User: The target is a HicB family antitoxin of a type II toxin-antitoxin system, from unclassified Caudoviricetes, possibly just one domain.

Target sequence: MKDSYSTIEVEVLLNEKLQYMGVFGSIRWSEADSCWHGKILGTKHLITYEGDSFEELKRSFKEVVEFTLDRYS

Starting antibody Fv: VH: QVQLQQSGPELVKPGASVKMSCKASGYTLAFYPIGWVKQRTGQGLEWIGEILPELDGSYYNEKFKDKATLTADKSSNTAYMQLSSLTSEDSAVYFCARMNISTLAPMEYWGQGTTVTVSS VL: DIELTQSPASLSASVGETVTITCRASGNIDDRLAWYQQKQGKSPQLLVYKASRLRDGVPSRFSGSGSGTQYSLKINSLQPEDFGSYYCQHLLTSGDWTFGGGTKLEIK

Co-folded model of the target and the binder:
Amino acid sequence: MKDSYSTIEVEVLLNEKLQYMGVFGSIRWSEADSCWHGKILGTKHLITYEGDSFEELKRSFKEVVEFTLDRYS
Amino acid sequence: QVQLQQSGPELVKPGASVKMSCKASGYTLAFYPIGWVKQRTGQGLEWIGEILPELDGSYYNEKFKDKATLTADKSSNTAYMQLSSLTSEDSAVYFCARMNISTLAPMEYWGQGTTVTVSS
Amino acid sequence: DIELTQSPASLSASVGETVTITCRASGNIDDRLAWYQQKQGKSPQLLVYKASRLRDGVPSRFSGSGSGTQYSLKINSLQPEDFGSYYCQHLLTSGDWTFGGGTKLEIK
Repeated sequence: MKDSYSTIEVEVLLNEKLQYMGVFGSIRWSEADSCWHGKILGTKHLITYEGDSFEELKRSFKEVVEFTLDRYS
Repeated sequence: QVQLQQSGPELVKPGASVKMSCKASGYTLAFYPIGWVKQRTGQGLEWIGEILPELDGSYYNEKFKDKATLTADKSSNTAYMQLSSLTSEDSAVYFCARMNISTLAPMEYWGQGTTVTVSS
Repeated sequence: DIELTQSPASLSASVGETVTITCRASGNIDDRLAWYQQKQGKSPQLLVYKASRLRDGVPSRFSGSGSGTQYSLKINSLQPEDFGSYYCQHLLTSGDWTFGGGTKLEIK
């Protein structure tokens, strides 16, 4: 079990970005899809996340960050 | 449009090695994991391993770590798998597939498969 | 390591019927499960990821559900093009990404 991950929350920064474990992500609302979208910032890789609610967006962001750190770090 | 084109069929002798290719087009190979899958005739799918070329990171199913070697050439946008010390058990179709970290690693786009036949 | 038990191993059904295929994991896989369809002589194709998310372009008659150790793929109103083999795969970050044994779906 990754205890450090389980106790750390996704932060919503004042400049409308997400932050988790030192990784930043964007926040966008799509009127056409009626959902939230985002992408990991500061990397050449296209890693995205989405959610039907803002809470779902944060959870998806957390998931892709944890996956990347756990598998490829 | 994303495509993975695999190299042609191989007929090889027991004890030999074979190296097959998986050429990507429509995207940059380096930024997505490439998974490899074995399927013997009439059998199910076996996960062999994956490689993330940008990090030179590869992961192997324990069953295959002494059998398969995964590499990639970023300049030619091509991933490779070498199989060593071939036996009849290695006769199968081998697939490559692009995985997507954004959706937690499903195999989204598949090559057409490379058939390897090991015979003496 | 996590084992996946897929059932049934084979299944015959008529066009228009609804079928359900199950995948049981030997431990919690936290919705990190994908479903694939493989038609005879072809490469597998992704249908569902993250247990319940339908890949774009897959007909809405397909749906995935479940959590923890129990997962299902449901096909409503079976069509002739749906016959073939179906596989689940777990994608736990720290494990081998193994497949279930497969379910062969034959149309009566």

How does this design sit?

Model: Every structure and change in binding here is a computer prediction, with nothing measured. Numbering runs sequentially along each chain.

Heavy CDR-H3 lies against the target's helix and neighbouring strand: Ile101, Leu104 and Ala105 meet target Phe67, and Ser102 hydrogen-bonds to the backbone of target Thr48. Heavy Glu50 forms a salt bridge with target Arg71 and a hydrogen bond with Tyr72. Heavy Phe31 and Glu54 reach the target's loop around His45. Light CDR-L3 covers target Phe67 and Arg71, while light Lys50 and Arg53 pair with target Glu63 and Glu56. This design is the incumbent until another outranks it.

User: What happens with heavy F31E/Y32I/I101F and light G95E?

Model: Heavy Phe31 rests on target Lys44 and His45, Tyr32 grazes Leu46, and Ile101 contacts Ile47, Phe67 and Tyr72. Light Gly95's backbone bonds to target Arg71. The design ranks worse, with no reliable placement on the target. Crowding at heavy 101 or light 95 is possible, but the edits cannot be separated.

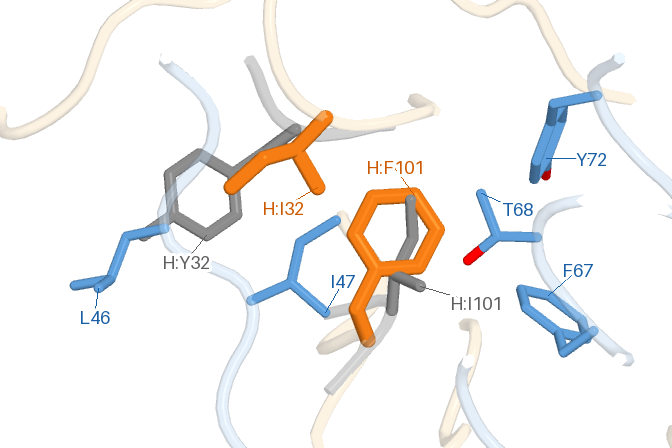
Heavy I101F/Y32I near target Leu46, Ile47, Phe67 and Tyr72, with old side chains gray, new ones orange and target residues blue. These views use one predicted model apiece and draw its polar contacts as dashes; the text follows the consensus of the predictions, so the two can differ.

User: And heavy E54I/Y59L with light Y49W/S94G?

Model: Heavy Glu54 touches target His45, and Tyr59 lies against Arg71 and Tyr72. Light Ser94 brushes target Arg71, while framework Tyr49 has no lasting contact. This ranks worse too. Its pose is uncertain, so the contacts offer no explanation.

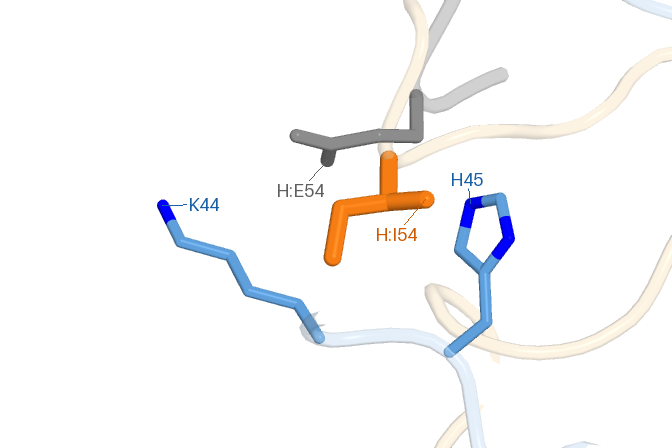
Heavy E54I beside target Lys44 and His45.

User: What about light W97F alone?

Model: Light Trp97 leans on target Phe67 and Arg71. The ranking is about level, and the incumbent stays. Phenylalanine keeps both contacts, suggesting a smaller ring suffices. The pose shifts, moving heavy Phe31 onto target Leu46 and heavy Ile101 off target Ile47.

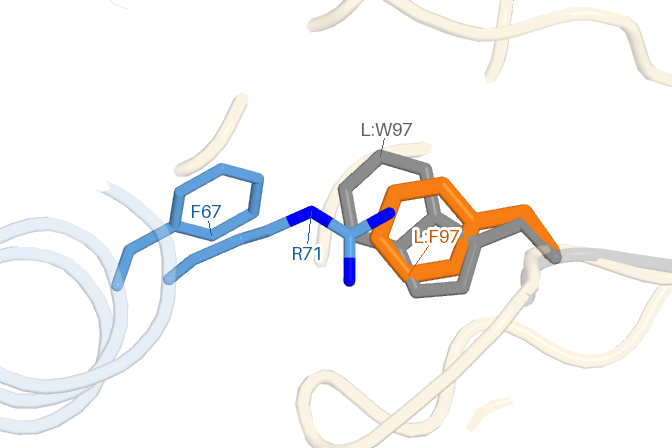
Light W97F by target Phe67 and Arg71, with the old binder overlaid on the new pose.

User: How does heavy F31L/Y59L/L104W with light T93S fare?

Model: Heavy Phe31 meets target Lys44 and His45, Tyr59 meets Arg71 and Tyr72, and Leu104 meets Glu63, Val64 and Phe67. Light Thr93 touches target Phe67 and Asp70 and bonds through its backbone to Arg71. The design ranks about the same and is not kept. Heavy Leu31 makes a backbone hydrogen bond with target Leu46, while Trp104 loses Val64. Heavy Leu59 and light Ser93 preserve the old contacts. Gains and losses may cancel.

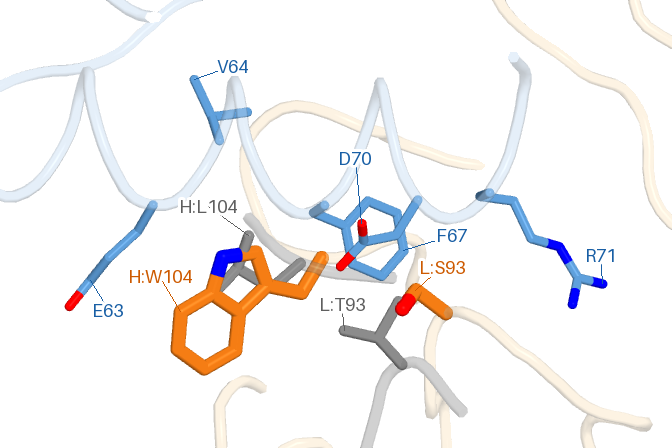
Light T93S and heavy L104W along target Glu63, Val64, Phe67, Asp70 and Arg71.

User: Next, heavy Y59N/S102K/A105N and light S94I?

Model: Heavy Tyr59 covers target Arg71 and Tyr72, Ser102 bonds to Thr48, and Ala105 touches Phe67. Light Ser94 skims target Arg71. The result ranks far worse, without a dependable pose. Lysine and asparagine may be too large for places that serine and alanine fill.

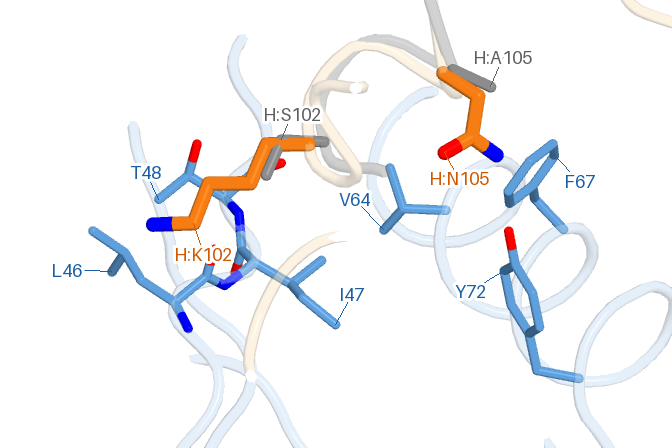
Heavy S102K/A105N near target Thr48 and Phe67, overlaid on the earlier pose.

User: What of heavy Y32V/P33F/L55V with light T93V?

Model: Heavy Tyr32 grazes target Leu46, Pro33 sits against Tyr72, and Leu55 just reaches Tyr72. Light Thr93 contacts target Phe67, Asp70 and Arg71. This design ranks far worse and cannot be placed with confidence. Replacing proline might reshape CDR-H1, and valine removes a hydroxyl near target Asp70.

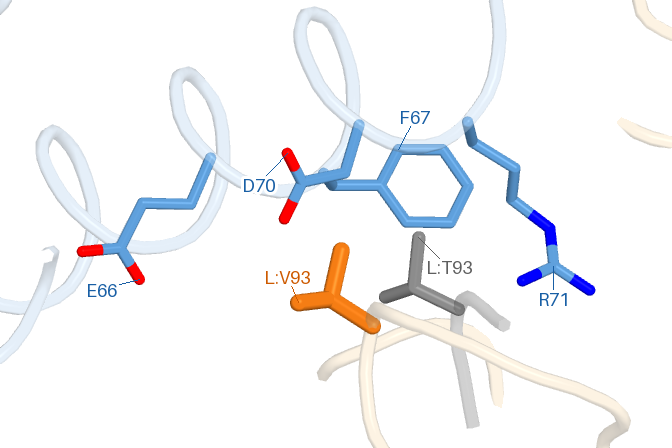
Light T93V beside target Phe67, Asp70 and Arg71.

User: And heavy F31N/P33T/L55F with light R32S?

Model: Heavy Phe31 lies on target Lys44 and His45, Pro33 meets Tyr72, and Leu55 brushes it. Light Arg32 grazes target Glu63 and Phe67. Again the design ranks far worse, its pose unresolved. Losing heavy Pro33 is a shared suspect, though not an isolated one.

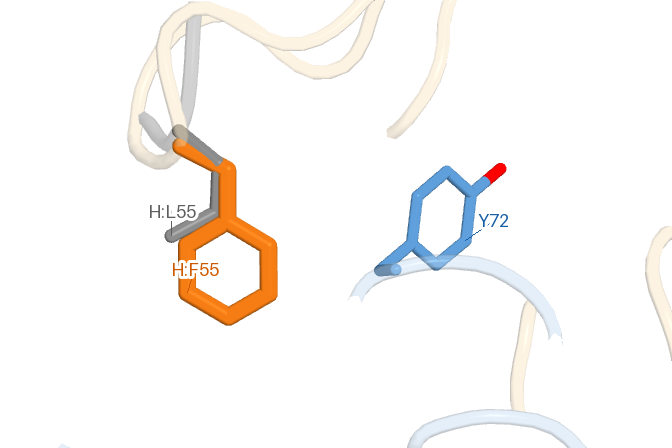
Heavy L55F near target Tyr72, overlaid on the earlier pose.

User: How about heavy Y32K/L55T and light Y49G/L92V?

Model: Heavy Tyr32, heavy Leu55 and light Leu92 only skim target Leu46, Tyr72 and Arg71 respectively, and light Tyr49 has no regular partner. The design ranks worse, with no trustworthy pose. Such faint contacts do not explain that; these residues may support the antibody's own loops.

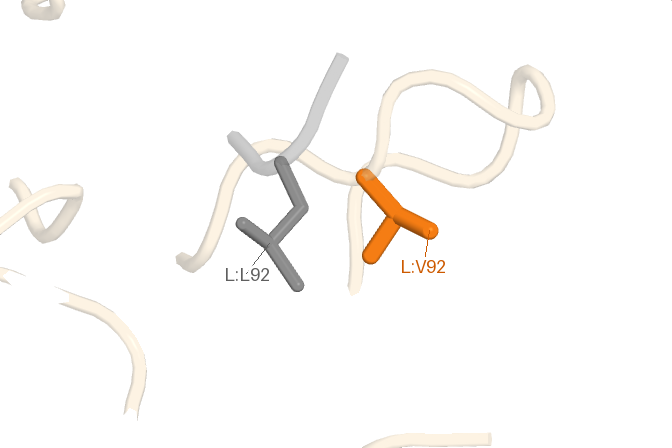
Light L92V overlaid on the earlier pose, with no target residue close enough to draw.

User: What does heavy F31K/Y32E/Y59F with light G95Y do?

Model: Heavy Phe31 touches target Lys44 and His45, Tyr32 brushes Leu46, and Tyr59 meets Arg71 and Tyr72. Light Gly95's backbone bonds to target Arg71. It ranks worse, and its placement is unclear. Heavy Lys31 could repel target Lys44, or the light-chain turn may need glycine.

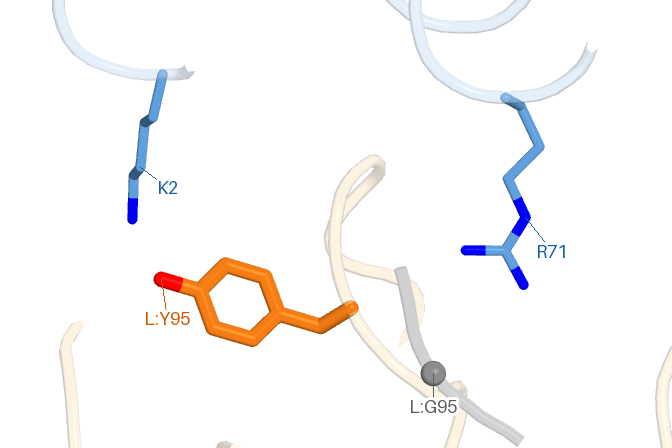
Light G95Y near target Lys2 and Arg71.

User: And heavy L104D by itself?

Model: Heavy Leu104 nestles against target Glu63, Val64 and Phe67. This single edit ranks worse and leaves no convincing pose. Aspartate probably suits the patch poorly, bringing negative charge against greasy side chains and beside a glutamate.

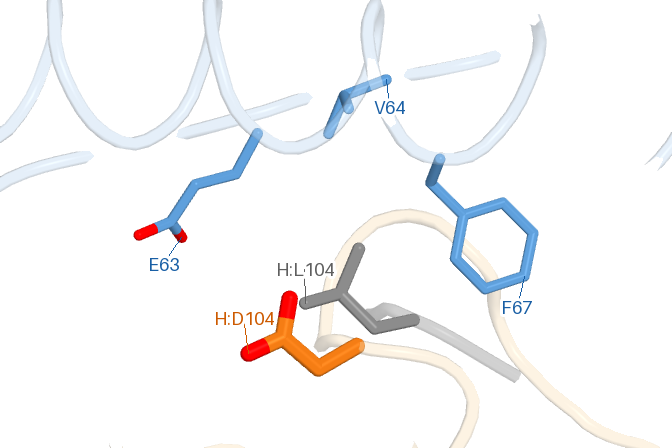
Heavy L104D at target Glu63, Val64 and Phe67.

User: What about heavy P33L/I101L with light T93L/W97I?

Model: Heavy Pro33 touches target Tyr72, and Ile101 touches Ile47, Phe67 and Tyr72. Light Thr93 and Trp97 both meet target Phe67 and Arg71, with Thr93 also reaching Asp70. The design ranks far worse and finds no settled position. All the replacements are hydrophobic, so shape likely matters beyond greasiness.

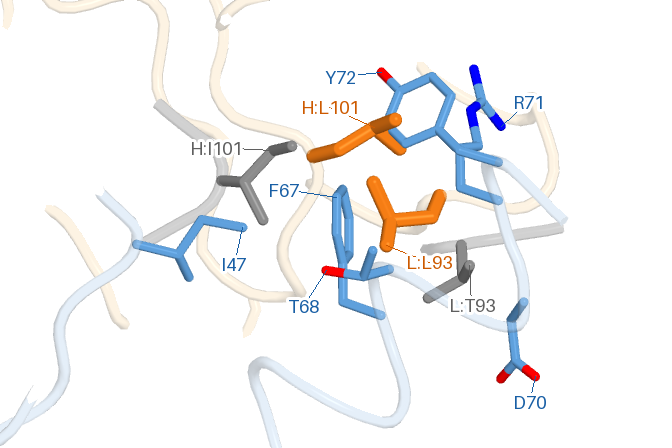
Heavy I101L and light T93L near target Ile47, Phe67, Arg71 and Tyr72, overlaid on the earlier pose.

User: How does heavy F31E do alone?

Model: Heavy Phe31 rests against target Lys44 and His45. The design ranks far better and becomes the incumbent. Glu31 forms a backbone-to-backbone hydrogen bond with target Leu46. Heavy Tyr32 now settles on target Leu46, Glu54 on Lys44, and Leu55 on His45.

Removing the ring may let the loops fit together. Leucine made the same bond in a design that only drew level, so glutamate's charge near target Lys44 might also help, although no salt bridge appears. The earlier design containing F31E was presumably dragged down by its other edits.

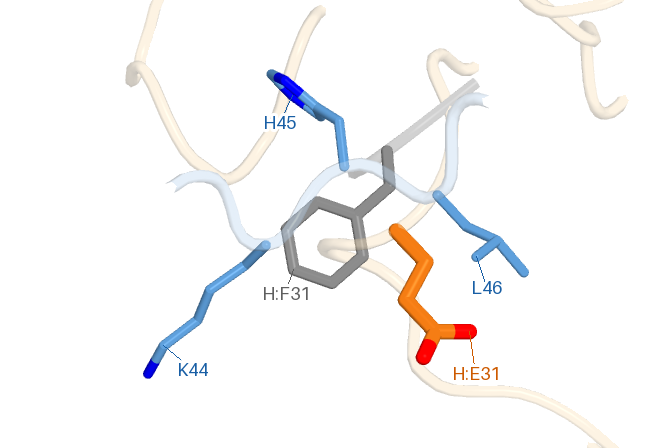
Heavy F31E beside target Lys44, His45 and Leu46.

User: On that background, what about heavy Y32F/E54S and light D30S/T93S?

Model: Heavy Tyr32 contacts target Leu46, and Glu54 contacts Lys44 and His45. Light Thr93 meets target Phe67, Asp70 and Arg71, while Asp30 has no consistent partner. This ranks better, and the new incumbent carries all these edits. Heavy Phe32 keeps target Leu46, and Ser54 gains a hydrogen bond to His45. Light Ser93 loses target Arg71, and Ser30 stays uninvolved. The new bond may help, but no edit is isolated.

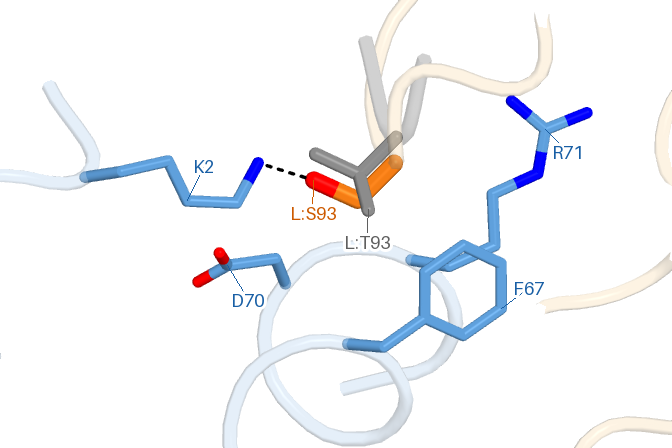
Light T93S near target Phe67, Asp70 and Arg71.

User: And heavy E50L/I101T/S102R with light S93G?

Model: Heavy Glu50 bonds to target Arg71 and Tyr72, Ile101 contacts Ile47, Phe67 and Tyr72, and Ser102 bonds to Thr48. Light Ser93 touches target Phe67 and Asp70. The design ranks far worse, with its pose in doubt. Leucine cannot keep the salt bridge, and arginine may crowd target Thr48.

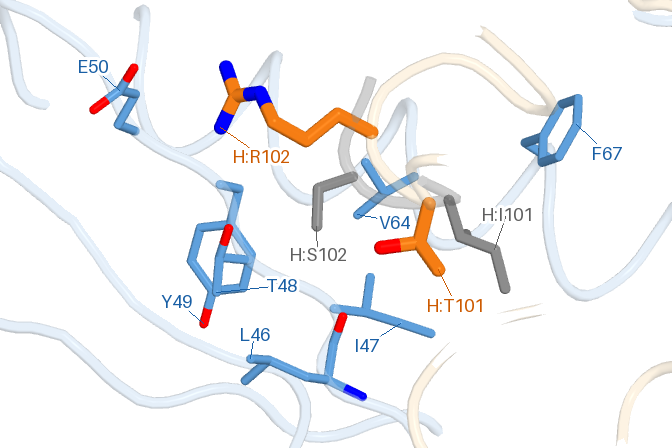
Heavy S102R/I101T near target Ile47, Thr48 and Phe67, overlaid on the earlier pose.

User: What comes of heavy L52D/D56G/M99L with light W97F?

Model: Heavy Leu52 lies against target His45 and Tyr72, while Asp56 and Met99 make no stable contact. Light Trp97 touches target Phe67 and Arg71. Ranking better, this design takes over as incumbent. Heavy Asp52 keeps both partners and hydrogen-bonds to target His45, Leu99 grazes Tyr72, and Gly56 stays clear. Heavy Ile101 trades target Phe67 for His45. Light Phe97 retains only target Arg71, and Ser93 gains a hydrogen bond to Asp70. The added polar bonds plausibly help; W97F alone was neutral on the starting design.

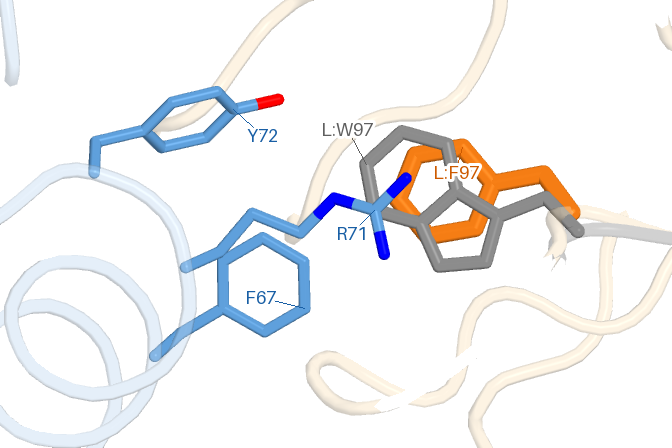
Light W97F beside target Phe67, Arg71 and Tyr72.

User: How about heavy E50D/L104V and light S93V/F97P?

Model: Heavy Glu50 holds target Arg71 and Tyr72, and Leu104 covers Glu63, Val64 and Phe67. Light Ser93 bonds to target Asp70 and, through its backbone, Arg71, which Phe97 also touches. This ranks far worse and yields no credible pose. The shorter heavy-chain residues may fall short of their partners, while the light chain loses a hydroxyl and a ring.

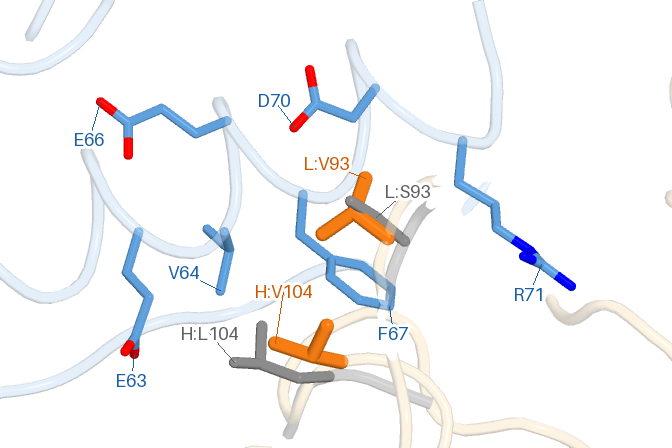
Light S93V and heavy L104V along target Glu63, Val64, Phe67, Asp70 and Arg71, overlaid on the earlier pose.

User: And heavy E31D/F32Y/L104V with light F97Y?

Model: Heavy Glu31 and Phe32 hold target Leu46, and Leu104 meets Glu63, Val64 and Phe67. Light Phe97 leans on target Arg71. Conservative as these edits look, the design ranks far worse and has no firm placement. L104V recurs, hinting that valine is too short, though it is never tested alone.

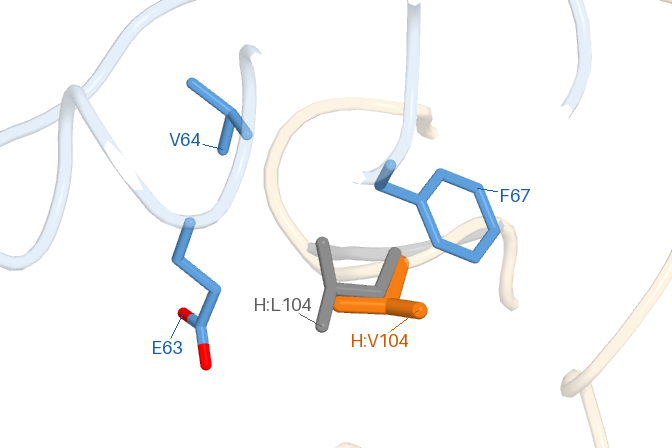
Heavy L104V near target Glu63, Val64 and Phe67, overlaid on the earlier pose.

User: Which design is best overall?

Model: The incumbent, carrying heavy F31E/Y32F/L52D/E54S/D56G/M99L and light D30S/T93S/W97F. It ranks far better than the start, with a confidently predicted interface.

Its sequence: VH: QVQLQQSGPELVKPGASVKMSCKASGYTLAEFPIGWVKQRTGQGLEWIGEIDPSLGGSYYNEKFKDKATLTADKSSNTAYMQLSSLTSEDSAVYFCARLNISTLAPMEYWGQGTTVTVSS VL: DIELTQSPASLSASVGETVTITCRASGNISDRLAWYQQKQGKSPQLLVYKASRLRDGVPSRFSGSGSGTQYSLKINSLQPEDFGSYYCQHLLSSGDFTFGGGTKLEIK

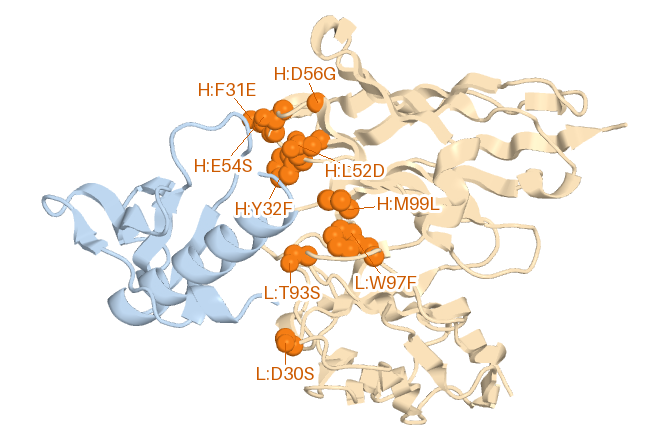
The final complex, with the target pale blue, the binder pale orange and side chains that differ from the start as orange spheres.

User: What does this target want from a binder?

Model: At the target's His45 and Leu46 loop, the predictions favor glutamate at heavy 31, the only improvement traced to a single edit. The best design supports it with an aromatic ring at heavy 32 and small polar residues at heavy 52 and 54.

Around target Val64, Phe67 and Ile47, they favor well-fitted hydrophobic side chains: heavy Leu104, Ala105 and Ile101. Small hydroxyl-bearing residues suit heavy 102, against target Thr48, and light 93, against Asp70. Target Arg71 and Tyr72 are held by heavy Glu50, Pro33 and Tyr59, light Gly95 and a ring at light 97, while light Lys50 pairs with target Glu63.

The clearest thing to avoid is negative charge at heavy 104. With less certainty, because the edits come in groups, the predictions also disfavor valine there, replacing heavy Pro33, Glu50 or Ile101, long basic residues at heavy 102, hydrophobic residues at light 93, and bulk at light 95.